The target is a KH domain from heterogeneous nuclear rnp K-like protein 2 of *Vanderwaltozyma polyspora*. The site is a mostly helical surface, together with a stretch of strand and the domain's C-terminal residue.

Target sequence: EFKSIVKIPEAYVGAIVGRQGNRIANLRKYSKTKIVIEKRASEVSDDAERIFEIISNDIKNVELAESML

Starting minibinder, 76 residues: PTFAELVRSMKADLRRMVREGRSKDAIEARMRERARGIAEEIPANGTQEEREGLVDNLMAVAELQKHRAAKALANQ

Backbone model:
Amino acid sequence: EFKSIVKIPEAYVGAIVGRQGNRIANLRKYSKTKIVIEKRASEVSDDAERIFEIISNDIKNVELAESML
Amino acid sequence: PTFAELVRSMKADLRRMVREGRSKDAIEARMRERARGIAEEIPANGTQEEREGLVDNLMAVAELQKHRAAKALANQ
């Protein structure tokens, strides 16, 4: 099992997730990865970073998802 | 080349342009050129609308990468 950790500034999380989660859902589908987004803390600022964890049994799938983050 | 390789190449162009001090407009134009090329080069079963959506997604990738590149340069 392969994992990659990507840190995304809070200001950009909305653009990556997309309206109703459509962009991140498409990324999961096309890359064949599980993408776990750590829950936002109640006192998080826009300067904080949110952790995205990318998981797959195929490293090439992880690399694909990672390229888009 | 794979999709991931093409996107990484686009990011490398962007990082180079940031290091060179290229203008915001020059970077945006280059990234749109690269994104459109990627959307046309990768076979897709999708519609024209899905290809335009891919370009939009790649431009969002570029904006985040530009932020990262600028931050990294400032930290040197």
């Amino acid at each position: 099992e392969f994992k990659s950790i990507v840190k995304i500034p809070e200001a950009y999380v909305g653009a990556i997730v997309g309206r109703q989660g459509n962009r991140i859902a498409n990324l999961r589908k096309y890359s064949k990865t599980k993408i776990v987004i750590e829950k936002r803390a109640s006192e998080v600022s826009d300067d904080a970073e949110r952790i995205f964890e990318i998981i797959s049994n195929d490293i090439k799938n992880v690399e694909l998802a990672e390229s888009m983050l | 080349p794979t999709f991931a390789e093409l996107v990484r190449s686009m990011k490398a162009d962007l990082r180079r342009m940031v290091r060179e001090g290229r203008s915001k407009d020059a970077i945006e134009a280059r990234m749109r050129e690269r994104a459109r090329g990627i959307a046309e080069e990768i076979p897709a079963n999708g519609t024209q609308e899905e290809r335009e959506g891919l370009v939009d997604n790649l431009m969002a990738v570029a904006e985040l990468q530009k932020h990262r590149a600028a931050k990294a340069l400032a930290n040197q």

All structures and binding effects here are computed, and confirming them would take experiments.

At the start, the binder's first helix lays Phe3 against target Leu64 and Met68, and Val7 against target Ser67 and Met68. Its Lys11 hydrogen-bonds to the target backbone at Ser67 and Leu69.

On the binder's third helix, Asn57 hydrogen-bonds to target Arg23, while Leu58 and Val61 meet target Met68. Binder Leu64 covers target Pro9 and Tyr12, binder His67 also touches that tyrosine, and binder Arg68 hydrogen-bonds to the target backbone at Lys7 and Leu69. Each round edits the baseline, the best binder so far.

## Round 1: positions 57 and 68

Next to the baseline, the Asn57→Val + Arg68→Ile variant is predicted to bind far worse. Binder Val57 touches target Arg23 and Asn26 but loses the hydrogen bond to Arg23. Binder Ile68 gives up the bonds to the target backbone and finds no lasting partner. Neither new side chain can hydrogen-bond, which may explain the loss despite a new bond from binder Gln65 to target Leu69. The baseline stays.

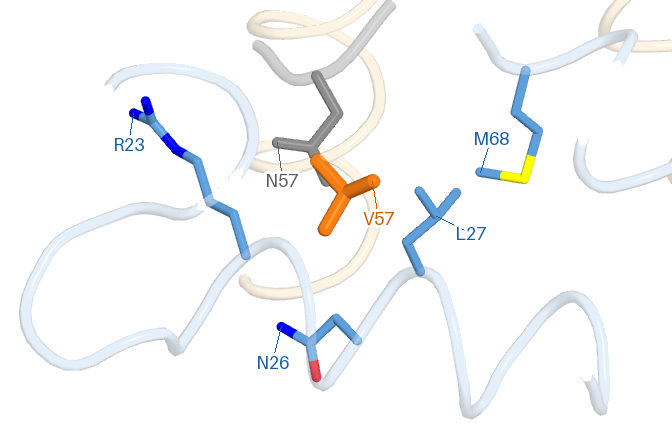
Asn57→Val near target Arg23 and Asn26, with the old side chain gray, the new one orange and target residues blue. Only one of the repeated predictions is pictured each time, with dashes for its possible hydrogen bonds; the discussion ignores those that don't recur across predictions.

## Round 2: positions 58, 64 and 68

If the binder takes on Leu58→Phe + Leu64→Ser + Arg68→Lys, its predicted engagement is severely impaired. No reliable complex emerges, so only the old contacts offer clues. Serine is probably too small and polar to cover target Pro9 and Tyr12, and lysine keeps arginine's charge without its spread of hydrogen-bond donors. All three edits are dropped.

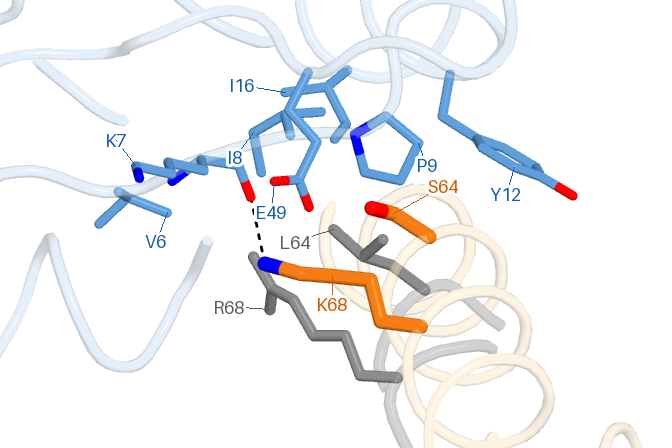
Leu64→Ser + Arg68→Lys, with target Lys7, Pro9 and Tyr12.

## Round 3: positions 61 and 64

Val61→Ala + Leu64→Asn greatly hurts computed binding, and the binder cannot be placed with confidence. Alanine offers less surface to target Met68, while asparagine puts a polar amide where leucine meets target Pro9 and Tyr12. Lost hydrophobic packing at either position is a plausible cause. The baseline holds.

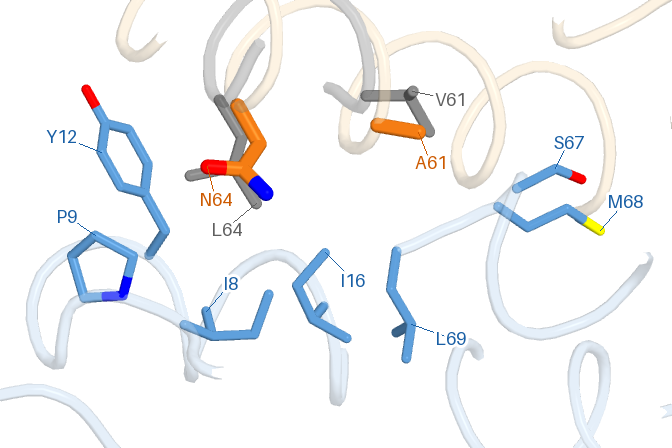
Val61→Ala + Leu64→Asn, with target Pro9, Tyr12 and Met68.

## Round 4: positions 58, 60 and 67

If Leu58→Tyr + Ala60→Lys + His67→Glu is made, binding is expected to be much poorer. The variant's position on the target is uncertain. Binder Ala60 grazes target Arg23, so lysine there could bring like charges together. The other edits may disturb packing against target Met68 and Tyr12. None is kept.

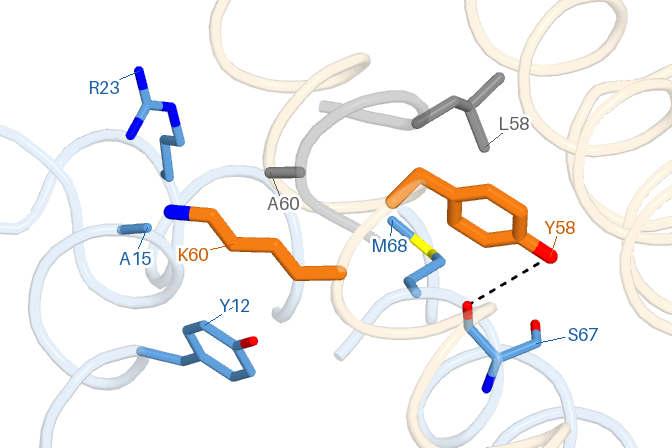
Leu58→Tyr + Ala60→Lys, with target Arg23 and Met68.

## Round 5: positions 11 and 67

With Lys11→Ala + His67→Trp, predicted binding suffers badly. Binder Trp67 retains target Tyr12 and adds Pro9, and binder Asp56 gains a salt bridge to target Arg23. However, alanine cannot reproduce the lysine's bonds to the target backbone, and binder Asn57 loses its hydrogen bond to Arg23. These losses, with reduced packing on target Ser67 and Met68, may outweigh the gains. Both edits are dropped.

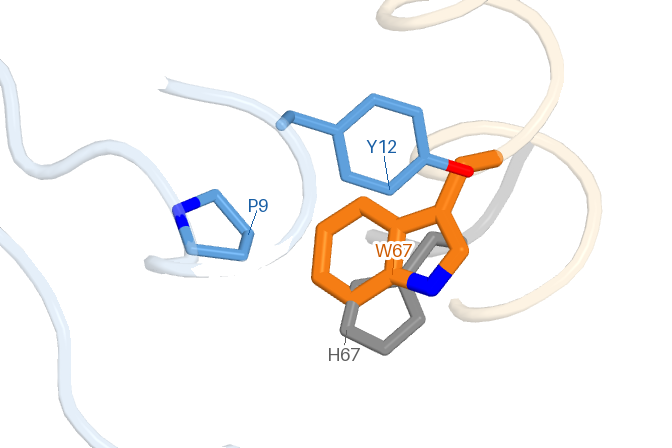
His67→Trp beside target Pro9 and Tyr12.

## Round 6: positions 8, 63 and 68

Against the baseline, the Arg8→Tyr + Glu63→Ile + Arg68→Trp variant is modelled as binding far worse, with no dependable bound arrangement. In the baseline, binder Arg8 only brushes target Glu63, as binder Glu63 does target Tyr12. Replacing binder Arg68, with its backbone bonds, is therefore the likeliest cause, though that edit is not isolated. The baseline stays.

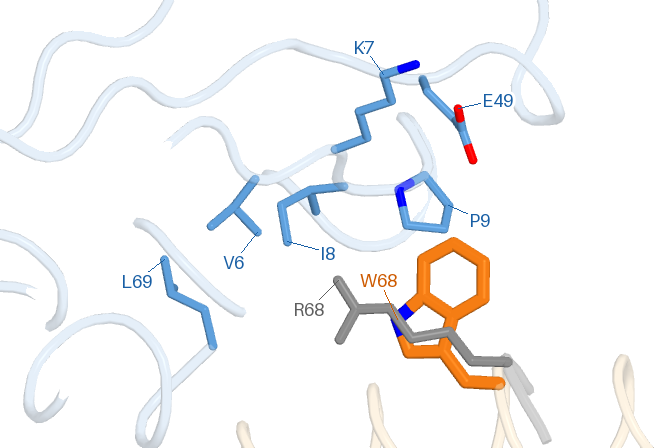
Arg68→Trp, with target Val6 through Pro9 and Leu69.

## Round 7: positions 8 and 64

If the binder takes on Arg8→Lys + Leu64→Val, its engagement is predicted to weaken. Position 8 loses a marginal contact with target Glu63. Binder Val64 keeps target Tyr12 and picks up Ile16 but lets go of Pro9, suggesting that valine is too short to span this patch. Neither edit carries forward.

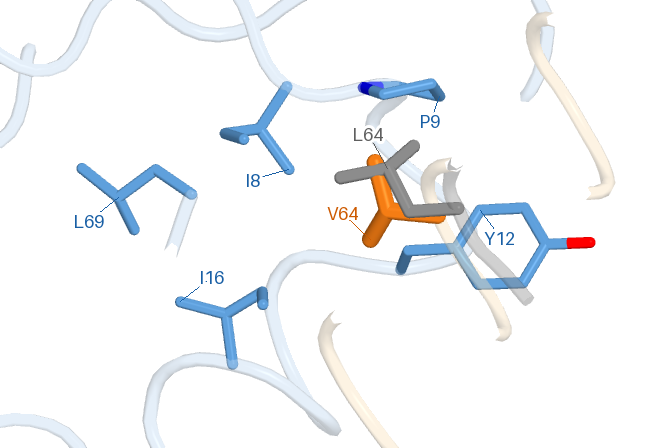
Leu64→Val among target Pro9, Tyr12 and Ile16.

## Round 8: positions 63 and 64

Glu63→Asp + Leu64→Tyr sharply reduces computed binding and leaves no trustworthy complex. Aspartate shortens a side chain that hardly reaches target Tyr12. Tyrosine seems the larger disturbance, since its rigid ring may not fit leucine's space beside target Pro9 and Tyr12. The baseline holds.

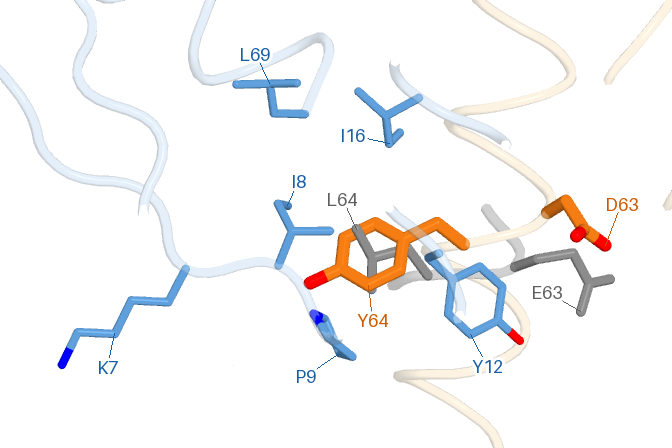
Glu63→Asp + Leu64→Tyr, with target Pro9, Tyr12 and Ile16.

## Round 9: positions 53 and 65

If Gly53→Ser + Gln65→Asn is made, binding is expected to be better. Neither original residue has a persistent target contact. Binder Ser53 still has none, and binder Asn65 only skims target Leu69, so the contacts do not explain the gain. Replacing flexible glycine might steady the third helix. Both edits enter the baseline.

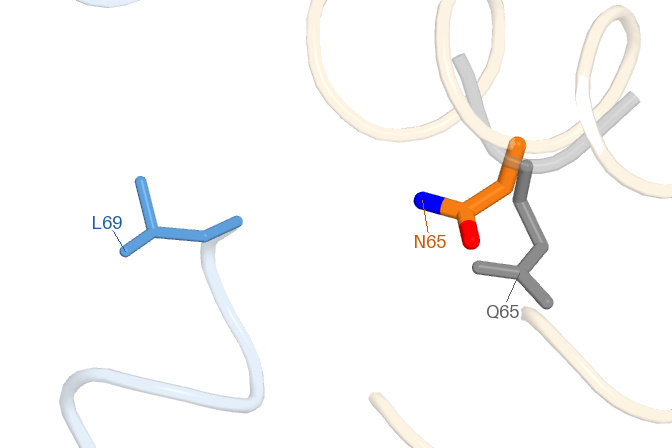
Gln65→Asn beside target Leu69.

## Round 10: positions 3 and 58

With Phe3→Ile + Leu58→Phe, predicted binding improves. In the current baseline, binder Phe3 touches target Tyr30, Leu64 and Met68. Isoleucine keeps the first two, while binder Phe58 meets Met68 as leucine does.

Elsewhere, binder Ala4 reaches target Leu64, binder Ile42 reaches target Tyr30, and binder Ser53 hydrogen-bonds to target Asn26, although binder Asn57 loses a bond to target Arg23. The gain may come from this resettling. Both edits are kept, which also shows that Leu58→Phe, dropped in round 2, is tolerated in another setting.

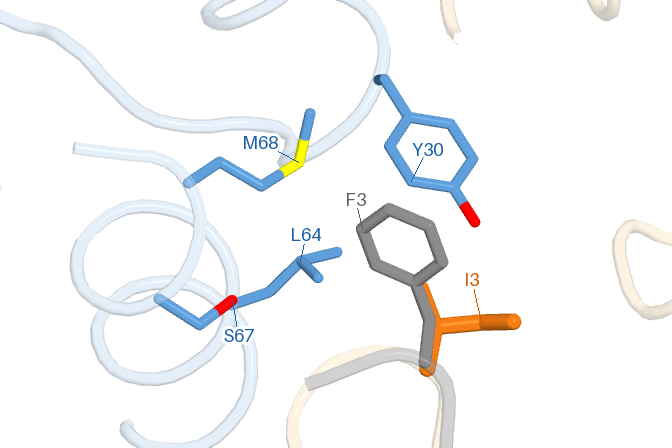
Phe3→Ile, with target Tyr30, Leu64 and Met68.

## Round 11: positions 58, 60 and 68

Next to the baseline, the Phe58→Arg + Ala60→Thr + Arg68→Glu variant is predicted to bind far worse, and its placement is unresolved. Glutamate's carboxylate cannot donate hydrogen bonds to the target backbone at Lys7 and Leu69. Binder Arg58 would bring charge toward hydrophobic target Met68, and threonine may crowd target Arg23. Any of these could contribute, and none is kept.

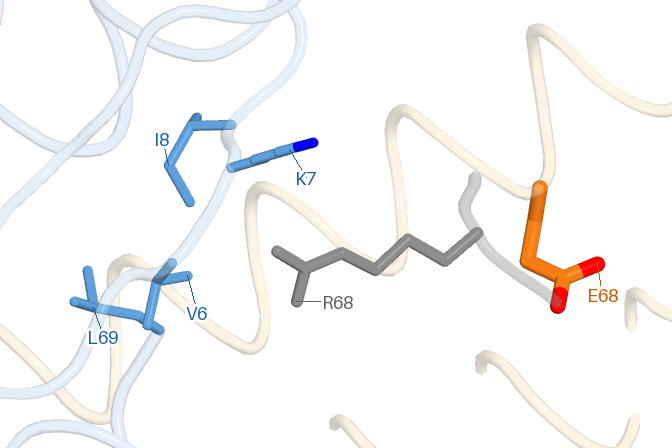
Arg68→Glu near target Lys7 and Leu69, with the variant laid onto the earlier design's pose.

## Round 12: positions 4, 7 and 43

If the binder takes on Ala4→Met + Val7→Phe + Pro43→Asn, its modelled engagement is enhanced. Binder Met4 adds target Glu63 to alanine's contact with target Leu64. Binder Phe7 spans target Leu64, Ser67 and Met68, where valine by now reaches only Ser67. In the binder's loop, Asn43 hydrogen-bonds to target Tyr30, whereas proline has no stable contact.

Binder Lys11 also gains a bond to the backbone of target Glu66, while binder Phe58 and Val61 leave target Met68. Fuller packing and the new bonds may share the credit. All three edits join the baseline.

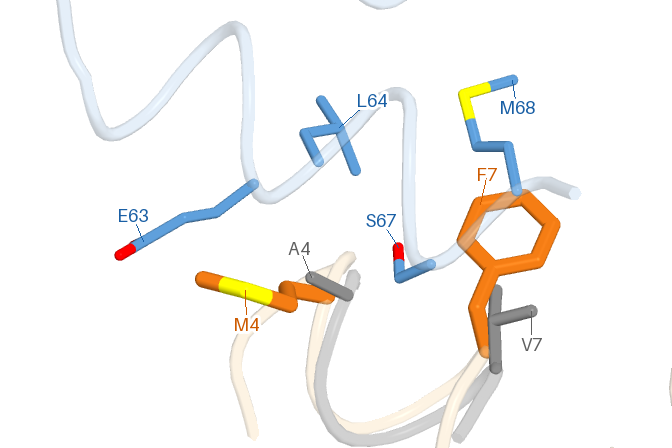
Ala4→Met + Val7→Phe, with target Glu63, Leu64, Ser67 and Met68.

## Round 13: positions 11, 42 and 57

Lys11→Leu + Ile42→Val + Asn57→Phe hurts computed binding. Binder Leu11 loses the backbone bonds to target Glu66 and Ser67, while binder Val42 still touches target Tyr30. Binder Phe57 spreads across target Arg23, Ile24, Asn26 and Leu27 but forfeits a hydrogen bond to Asn26. The baseline's salt bridge from binder Asp56 to target Arg23 also disappears. Extra packing apparently fails to repay the polar losses, and the baseline stays.

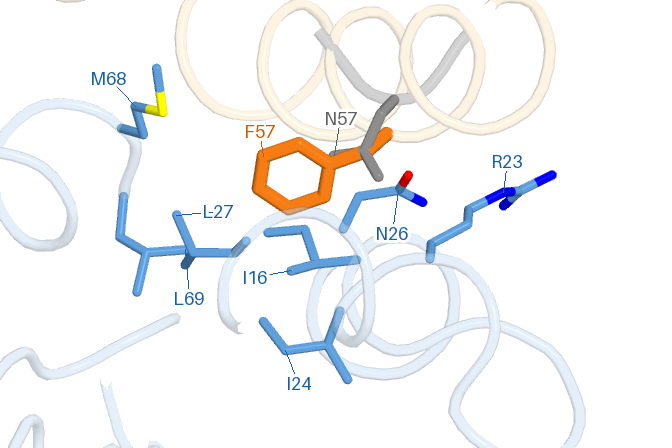
Asn57→Phe, with target Arg23, Ile24, Asn26 and Leu27.

## Round 14: positions 56 and 64

If Asp56→Arg + Leu64→Phe is made, binding is expected to be much poorer. No convincing complex results. Arginine replaces the salt-bridge partner of target Arg23 with a like charge. Phenylalanine may overfill the space where binder Leu64 now meets target Ile8, Pro9, Tyr12 and Ile16. Both edits are dropped.

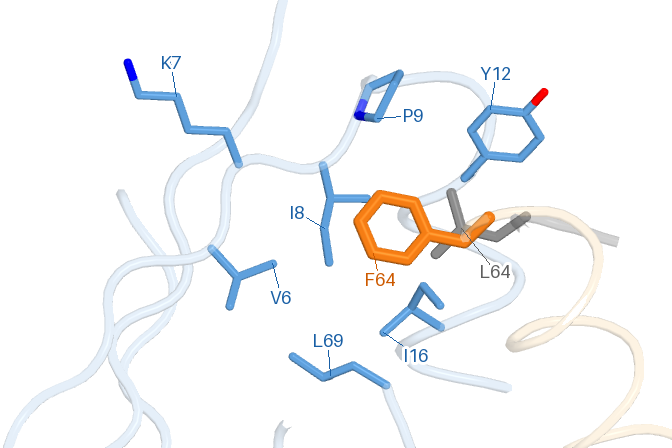
Leu64→Phe among target Ile8, Pro9, Tyr12 and Ile16.

## Round 15: positions 4 and 56

With Met4→Tyr + Asp56→Tyr, predicted binding suffers heavily, and the bound geometry is uncertain. Binder Tyr56 lacks the charge to pair with target Arg23. Binder Tyr4 may fit against target Glu63 and Leu64 less readily than flexible methionine. The baseline holds.

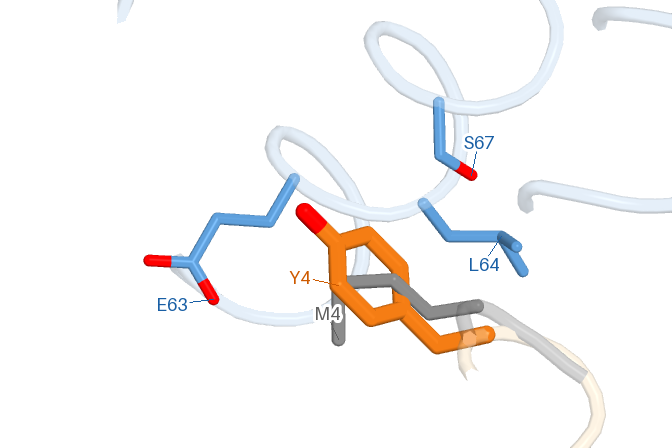
Met4→Tyr near target Glu63, Leu64 and Ser67, with the variant laid onto the earlier design's pose.

## Round 16: positions 60 and 64

Compared with the baseline, the Ala60→Leu + Leu64→Ile variant is predicted to bind worse. Binder position 60 trades target Arg23 for Ala15 and Ile16. Binder Ile64 keeps target Tyr12 and Ile16 but loses Ile8 and Pro9, suggesting that branching close to the backbone limits coverage, as with valine. Binder Asn43 also loses its hydrogen bond, and binder Asp56 its salt bridge. Neither edit is kept.

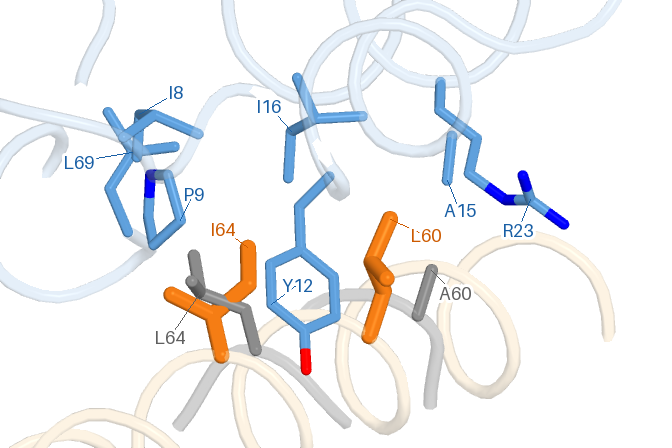
Ala60→Leu + Leu64→Ile, with target Pro9, Tyr12, Ala15, Ile16 and Arg23.

## The final design

The best design comes from round 12 and is predicted to bind far better than the start. It carries Phe3→Ile + Ala4→Met + Val7→Phe + Pro43→Asn + Gly53→Ser + Leu58→Phe + Gln65→Asn, and its interface is modelled with confidence.

Final sequence: PTIMELFRSMKADLRRMVREGRSKDAIEARMRERARGIAEEINANGTQEERESLVDNFMAVAELNKHRAAKALANQ

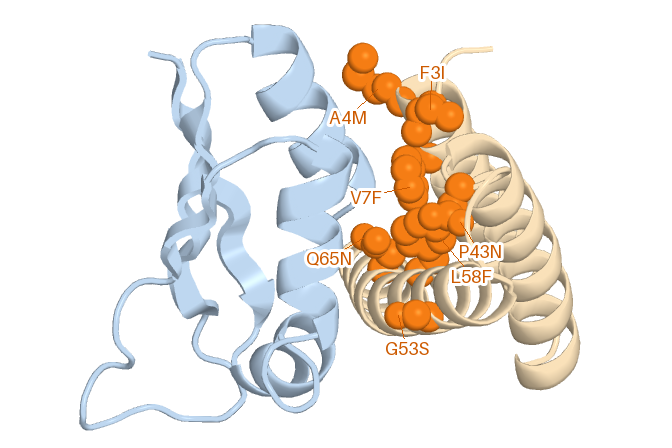
The whole final complex, with the target pale blue, the binder pale orange and side chains that differ from the start as orange spheres.

## What this target wants

The predictions favor hydrophobic packing at two patches, supported by polar contacts. Every round combines edits, so preferences at single positions remain inferences.

At one patch, binder Ile3, Met4 and Phe7 gather around target Leu64, with the aromatic ring extending to Ser67 and Met68. At the other, leucine at binder position 64 covers target Ile8, Pro9, Tyr12 and Ile16. Variants with valine or isoleucine there fare worse, and those with serine, asparagine, phenylalanine or tyrosine far worse.

The target's backbone appears to want long hydrogen-bond donors: binder Lys11 for target Glu66 and Ser67, and binder Arg68 for target Lys7 and Leu69. Binder Asn65 adds another bond to Leu69. Around target Arg23 and Asn26, the favored binder residues are acidic Asp56, polar Ser53 and Asn57, and small Ala60. Target Tyr30 takes packing from binder Ile42 and Leu54 and a hydrogen bond from binder Asn43.

The predictions argue against reshaping binder Leu64, placing positive charge near target Arg23, or trading the hydrogen bonds of binder Lys11, Asn57 and Arg68 for hydrophobic surface.